Side-chain recognition between an antibody Fv and an HxlR-type protein

The target is an HTH hxlR-type domain-containing protein from Cuniculiplasma, and the binder is an antibody Fv. Every structure and binding effect described here is computed and, however plausible, has not been measured.

Target sequence: MMMNTVNKNQEICPIVETIKVIGGKWELTIIRYLSDRPMRFNELLRNAHGISSRTLSRILKILMEKGLVKRELISLQPVVVLYSLTESGSEIRPVIDALRKWGEKYITSGENTIY

Starting design: VH: QVQLQQSGAELVKPGASVKLSCKASGYSFTFFFMYWVKQRPGQGLEWIGEINPEVGVTNFNEKFKSKATLTVDKSSSTAYMQLSSLTSEDSAVYYCTRYQYDDYWGQGTLVTVSA VL: DIQMTQSPASLSVSVGETVTITCRASENILNYLAWYQQKQGKSPQLLVYATSKLEDGVPSRFSGSGSGTQYSLKINSLQSEDFGSYYCQHLYSGSLTFGGGTKLEIK

The two are predicted to dock like this:
Amino acid sequence: MMMNTVNKNQEICPIVETIKVIGGKWELTIIRYLSDRPMRFNELLRNAHGISSRTLSRILKILMEKGLVKRELISLQPVVVLYSLTESGSEIRPVIDALRKWGEKYITSGENTIY
Amino acid sequence: QVQLQQSGAELVKPGASVKLSCKASGYSFTFFFMYWVKQRPGQGLEWIGEINPEVGVTNFNEKFKSKATLTVDKSSSTAYMQLSSLTSEDSAVYYCTRYQYDDYWGQGTLVTVSA
Amino acid sequence: DIQMTQSPASLSVSVGETVTITCRASENILNYLAWYQQKQGKSPQLLVYATSKLEDGVPSRFSGSGSGTQYSLKINSLQSEDFGSYYCQHLYSGSLTFGGGTKLEIK
Repeated sequence: MMMNTVNKNQEICPIVETIKVIGGKWELTIIRYLSDRPMRFNELLRNAHGISSRTLSRILKILMEKGLVKRELISLQPVVVLYSLTESGSEIRPVIDALRKWGEKYITSGENTIY
Repeated sequence: QVQLQQSGAELVKPGASVKLSCKASGYSFTFFFMYWVKQRPGQGLEWIGEINPEVGVTNFNEKFKSKATLTVDKSSSTAYMQLSSLTSEDSAVYYCTRYQYDDYWGQGTLVTVSA
Repeated sequence: DIQMTQSPASLSVSVGETVTITCRASENILNYLAWYQQKQGKSPQLLVYATSKLEDGVPSRFSGSGSGTQYSLKINSLQSEDFGSYYCQHLYSGSLTFGGGTKLEIK
């Protein structure tokens, strides 16, 4: 089951475990949107263009299980549920910023670079 | 440095429409939501709505849903707000603002609706 | 929508005094509250976010506090550049409404 990558245990453990949580197509995007403010499920679904509701549900469940996202029931009539970052979830912001800066320089530089 | 440069003052007649612009520079335009705010003379701030420039998804204050239309042009890093069916109640300064981590505001666009 | 009731609407004070401005939300907003300063003729500027976190460059004489439905902005030892208008805003859900504002004037 678990990858037995013992030869590089130190490097593989922290980076590999991080990738398992946030390394998919949508996980960092969802975290980025929740960095702005709490959002309802359908707000996230609309903003993460092309994600299915099944995929979004699975990602949110995983992020909640890892303590990065929290779900709060606000009202029962109408039912209002909000997703937001936990304190530990918010601590990934410097990583997102580094990815954005690197990507602007090396990945998207030929598409829409003004600077 | 981040800048939000808004279009110049508008003098318009009741019943007309006006389209205001907000040109962003110094950052990755699609990474952040753009918010719009109204301020009538001698009155407070009113949140109009927001747009996600990446996908064009919007969210509005109910009061402004039928009044304002928000769009973006990714190629020019410009957000737009069109105000329709103008009345004297629409005479105000309108701001664009970027929220997330750091807060930046445009200089405001004065719209005067006069017969 | 969540209503934000800000008080006082205006306040006349002298340099060196301490001021407290309050904001009441019609519902619990779970500390998703910001404070803005607007000087005459200028765009608003963020002072405090998440109830109590100071924006970079904001002097430490500003502080925010509160929880639930009750929030406050405190300005210790007012300086001449602090006069202007102050607004709270919730960033919790739905329409992201502002309070009605507080105009801070020289006595």

Residues are numbered sequentially along each chain, not by an antibody convention. In the starting design, heavy-chain F31 of CDR-H1 lies against the target's helical residues R32, I96 and R100. CDR-H2 meets target Y33, R46, N47 and H49 and forms salt bridges to R32 and R37, while CDR-H3 reaches R32, D36 and R93. The light chain covers target loop residues R37 and P38 and strand residues I74 and L82. Each step mutates the incumbent, the best design so far.

Step 1. Heavy-chain Q100N/Y101D is combined with light-chain L30Y/L91I. Q100 hydrogen-bonds to target D36 and the R32 backbone, and Y101 rests on target R93. L30 grazes target E72 and I74, and L91 grazes R37 and P38. The calculation disfavors the set. It yields no reliable placement of the binder, so the contacts offer no explanation.

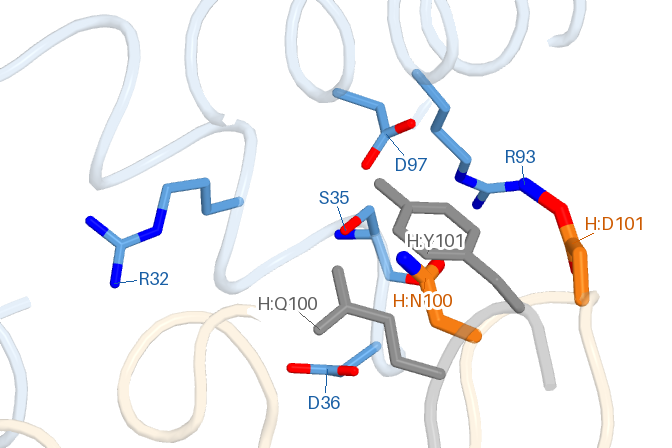
Heavy-chain Q100N/Y101D near target R32, D36 and R93, with old side chains gray, new ones orange and target residues blue. Throughout, dashed lines are the polar contacts of just the one model drawn; some don't hold up in repeat predictions, and the text doesn't count them.

Step 2. Light-chain L30R lengthens and charges the CDR-L1 residue that skims target E72 and I74. The modelled interaction is about unchanged, and the incumbent stays. The arginine forms a salt bridge with E72 and lies against I74. Such an ion pair may do little more than repay the cost of stripping water from its charges.

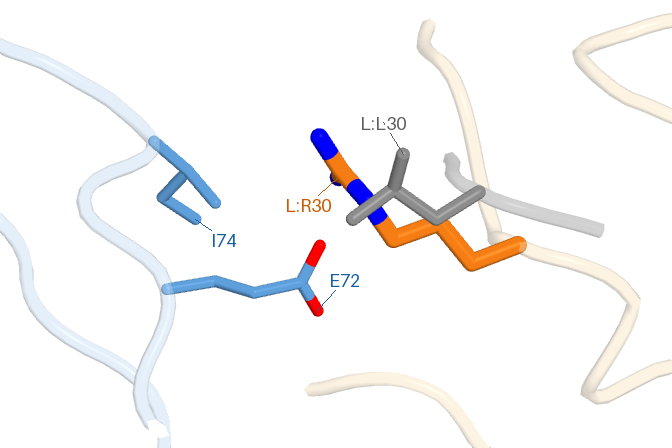
Light-chain L30R with target E72 and I74.

Step 3. Heavy-chain E54D/V55T/Q100P accompanies light-chain E55A, at a site with no steady contact. E54 pairs with target R32 and hydrogen-bonds to Y33, V55 leans on target H49, and Q100 bonds to target R32 and D36. The combination is predicted to be harmful. No dependable complex emerges, and no single mutation can be blamed.

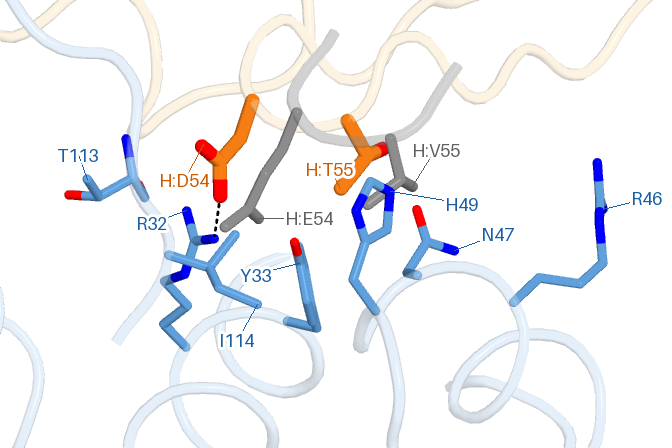
Heavy-chain E54D/V55T near target R32, Y33 and H49.

Step 4. Heavy-chain F31Y/Q100P is combined with light-chain L30R/Y92F. On the target, F31 touches R32, I96 and R100, Q100 bonds to R32 and D36, L30 skims E72 and I74, and Y92 covers I74 and L82. The modelled interaction gets stronger, and all four mutations enter the incumbent. Y31 keeps R32 and R100, P100 rests on D36, R30 pairs with E72, and F92 meets P38 and L82. Heavy-chain Y99 gains a hydrogen bond to the target D36 backbone, while heavy-chain E54 loses its polar contacts. Proline may stiffen CDR-H3 and phenylalanine may suit the nonpolar patch, but the credit belongs to the set.

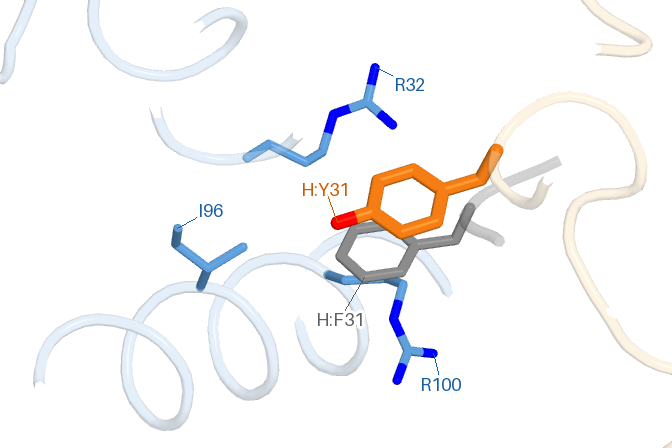
Heavy-chain F31Y with target R32, I96 and R100.

Step 5. Light-chain G94I adds a branched side chain at a CDR-L3 position with no regular partner. It is predicted to be harmless but no real help, and is not kept. The isoleucine only brushes target R40, probably burying too little surface to matter.

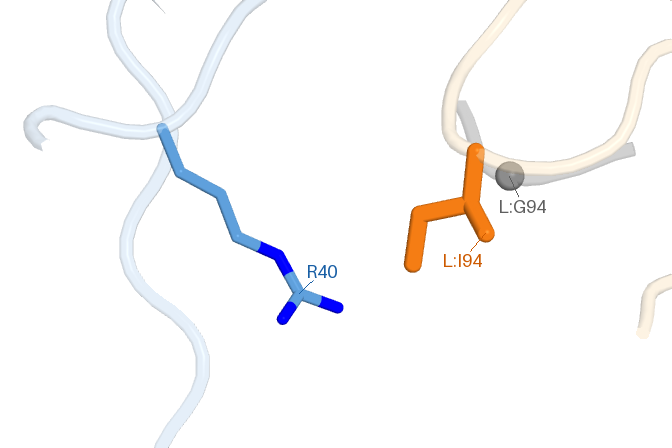
Light-chain G94I beside target R40.

Step 6. Heavy-chain S28D/F32M joins light-chain Y49E/L91F. S28 lies just within reach of target E104 and T108, F32 rests on target R100, framework Y49 has no steady partner, and L91 skims target D36, R37 and P38. The calculation strongly disfavors the set. The binder shifts, D28 and M32 hold no contacts, and heavy-chain Y31 no longer nestles against target R32 and R100. Repulsion between D28 and target E104, or the loss of the ring beside R100, may loosen CDR-H1.

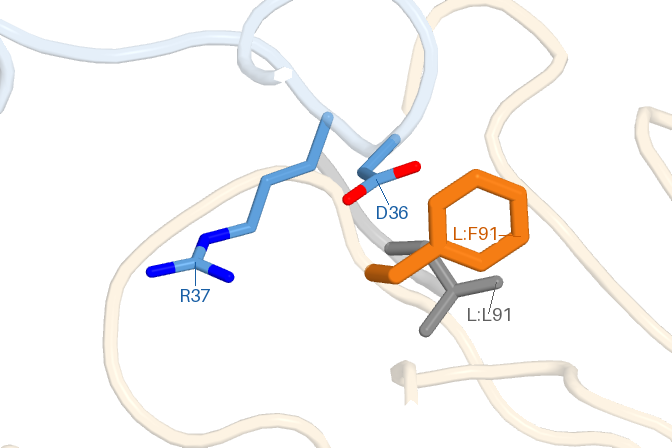
Light-chain L91F with target D36 and R37.

Step 7. Heavy-chain E54S removes a CDR-H2 charge that has no lasting contact in the incumbent. Predicted binding hardly moves, and the glutamate stays. The serine lightly touches target Y33. The starting salt bridge from this position has already lapsed, so there is probably little to lose.

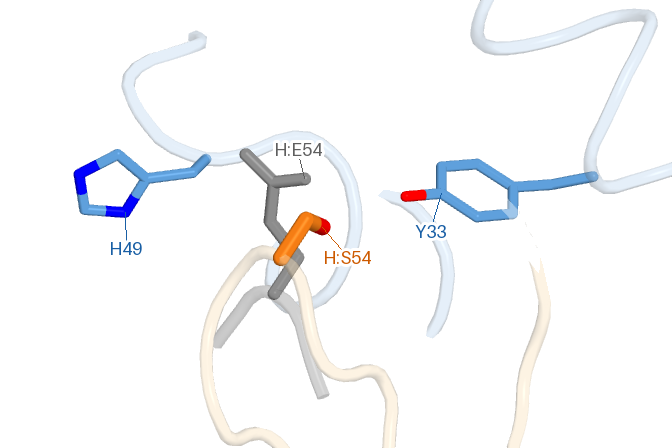
Heavy-chain E54S near target Y33 and H49.

Step 8. Heavy-chain F32Y adds a hydroxyl to the CDR-H1 ring that lies against target R100. The calculation is indifferent, and the incumbent stands. The tyrosine keeps R100 and hydrogen-bonds to target E104, while heavy-chain Y101 loses target R93. Gain and loss may cancel, or the new bond may merely replace one to water.

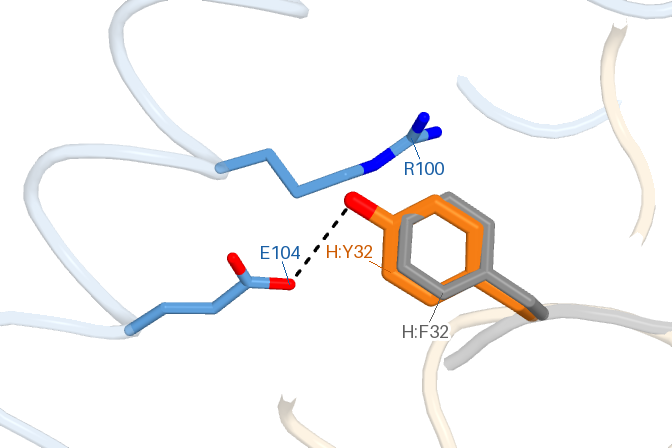
Heavy-chain F32Y with target R100 and E104.

Step 9. Light-chain L91Y replaces the CDR-L3 leucine at the fringe of target D36, R37 and P38. The mutation is favored by the calculation and carried forward. The tyrosine touches the same residues just as lightly, so the contacts do not explain the gain. Because phenylalanine appears here only with other mutations, in step 6, the roles of ring and hydroxyl cannot be separated.

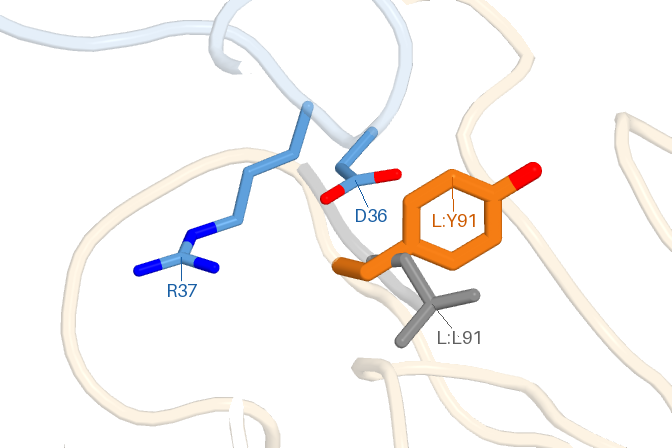
Light-chain L91Y with target D36 and R37.

Step 10. Heavy-chain V55N puts an amide in place of the CDR-H2 valine that leans on target H49. The modelled interaction gets much weaker. The asparagine still meets H49 and adds a hydrogen bond to the target N47 backbone, but the bond from the heavy-chain T58 backbone to target R46 disappears. A polar group may be costly to bury here, and satisfying it may displace the loop.

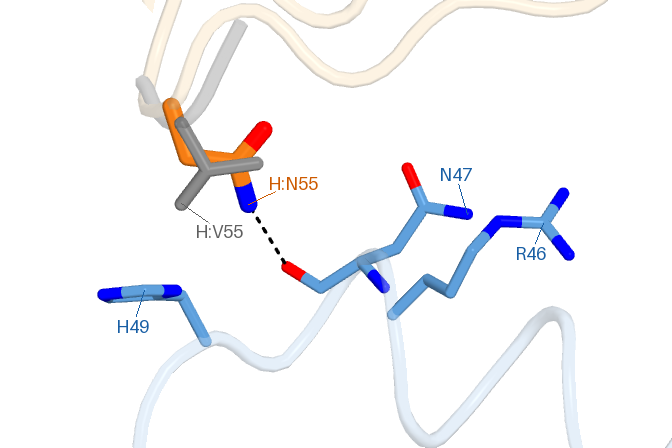
Heavy-chain V55N with target R46, N47 and H49.

Step 11. Heavy-chain S28R enlarges a CDR-H1 residue that now sits against target E104 and bonds to it through the backbone. The mutation is predicted to be harmful. The backbone bond survives, but the close fit is lost and no salt bridge forms. Farther off, light-chain Y32 loses target R37. The site seems to suit serine's compactness more than a complementary charge on a long side chain.

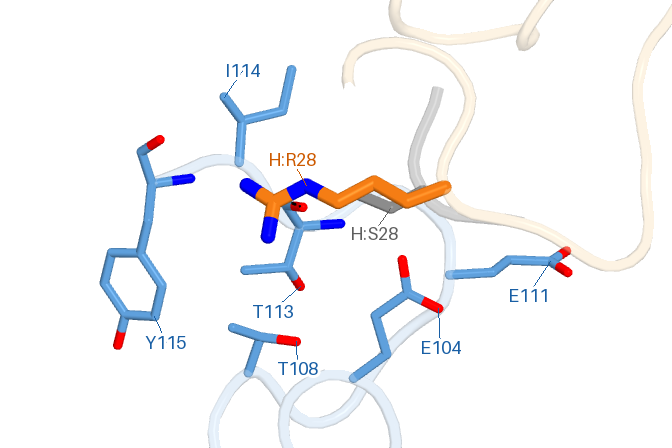
Heavy-chain S28R near target E104, T108 and E111.

Step 12. Heavy-chain Y31V/V57D/Y99H/Y101Q alters all three CDRs of that chain. On the target, Y31 lies against R32 and R100, V57 against R46 and Y99 against D36, while Y101 grazes S35, D36 and R93. The set is predicted to be very harmful. The binder finds no trustworthy position, so the loss of three tyrosines is only a possible cause.

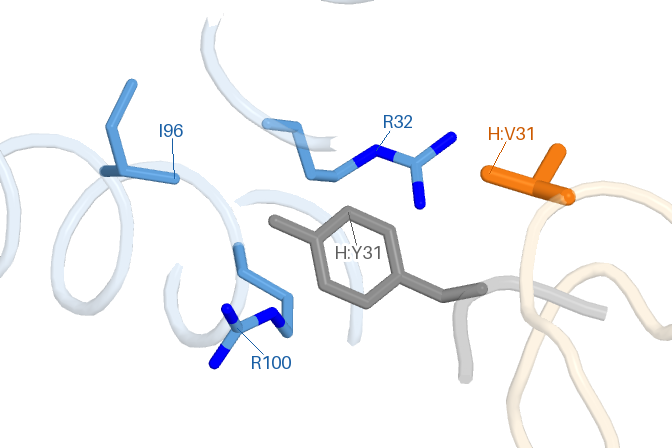
Heavy-chain Y31V with target R32, I96 and R100.

Step 13. Heavy-chain Y31I exchanges the ring lying against target R32 and R100 for a branched aliphatic group. The modelled interaction gets weaker. The isoleucine retains the backbone hydrogen bond to R32 and the contact with R100, but no longer fits closely against R32. A ring, whether phenylalanine or tyrosine, apparently spans the two arginines better.

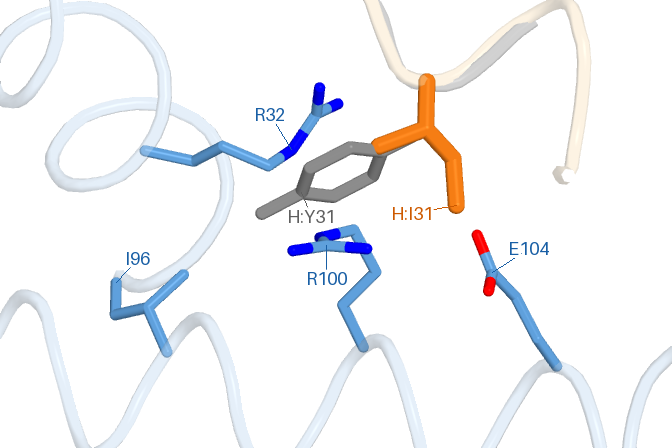
Heavy-chain Y31I with target R32, I96, R100 and E104.

Step 14. Heavy-chain V55N/Y99G/D103S comes with light-chain F92L. V55 touches target H49, Y99 touches target D36, D103 has no steady partner, and F92 covers target P38, I74 and L82. The calculation disfavors the combination. N55 again bonds to the target N47 backbone, G99 loses D36, and L92 retains only L82. The smaller side chains may contribute, but V55N is already strongly disfavored alone, so their effect is uncertain.

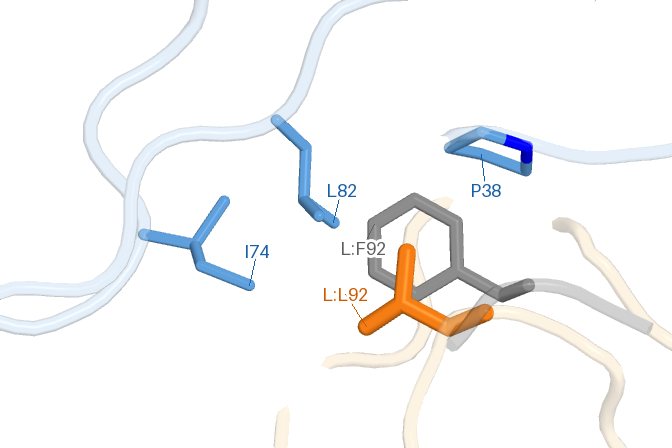
Light-chain F92L with target P38, I74 and L82.

Step 15. Light-chain S93T adds a methyl group to a CDR-L3 residue in glancing contact with target R40, I74 and L82. It is predicted to be helpful and joins the incumbent. The threonine settles against L82, probably extending the nonpolar contact of neighboring light-chain F92 while preserving a hydroxyl.

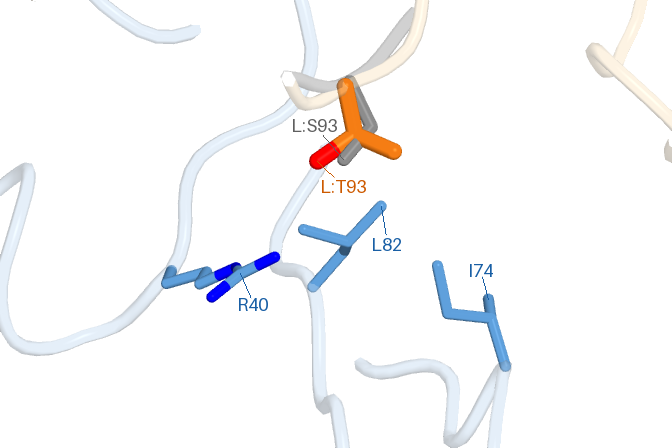
Light-chain S93T with target R40, I74 and L82.

Step 16. Light-chain Y32R replaces the CDR-L1 ring that covers target R37 and P38. The modelled interaction gets weaker, and the tyrosine stays. The arginine keeps only P38, and heavy-chain P100 loses target D36. A flexible cation is probably a poorer neighbor for R37 than a flat, neutral ring.

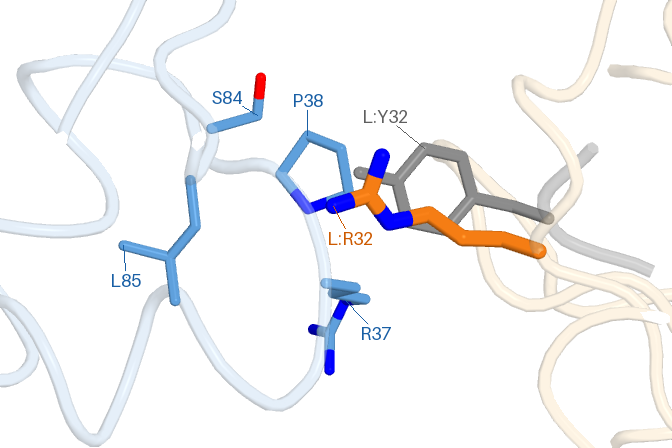
Light-chain Y32R near target R37 and P38.

The best design carries heavy-chain F31Y/Q100P and light-chain L30R/L91Y/Y92F/S93T. The calculation favors it far above the starting design, with moderate confidence in the modelled interface.

Final design: VH: QVQLQQSGAELVKPGASVKLSCKASGYSFTYFFMYWVKQRPGQGLEWIGEINPEVGVTNFNEKFKSKATLTVDKSSSTAYMQLSSLTSEDSAVYYCTRYPYDDYWGQGTLVTVSA VL: DIQMTQSPASLSVSVGETVTITCRASENIRNYLAWYQQKQGKSPQLLVYATSKLEDGVPSRFSGSGSGTQYSLKINSLQSEDFGSYYCQHYFTGSLTFGGGTKLEIK

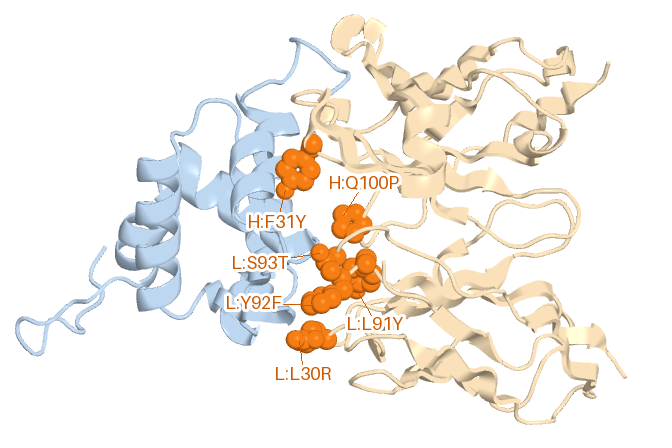
The whole final complex, with the target pale blue, the binder pale orange and side chains that differ from the start as orange spheres.

On the heavy chain, the predictions favor an aromatic ring at 31 against target R32 and R100, accept phenylalanine or tyrosine at 32, and prefer serine at 28 beside target E104 and valine at 55 against target H49. Heavy-chain Y99 and P100 cover target D36, although neither is tested alone. Heavy-chain F33, E50 and N52, never varied, supply contacts to target Y33, M39, R37 and N47.

On the light chain, the predictions favor tyrosines at 32 and 91 by target R37 and P38, and threonine at 93 against target L82. Light-chain F92 on the nonpolar patch and R30 opposite target E72 are favored as part of a group.

The predictions argue against arginine at heavy-chain 28 or light-chain 32, asparagine at heavy-chain 55, and removal of the ring at heavy-chain 31. They give little reward for an added salt bridge or hydrogen bond alone, and generally favor keeping rings and small nonpolar groups closely fitted to the target.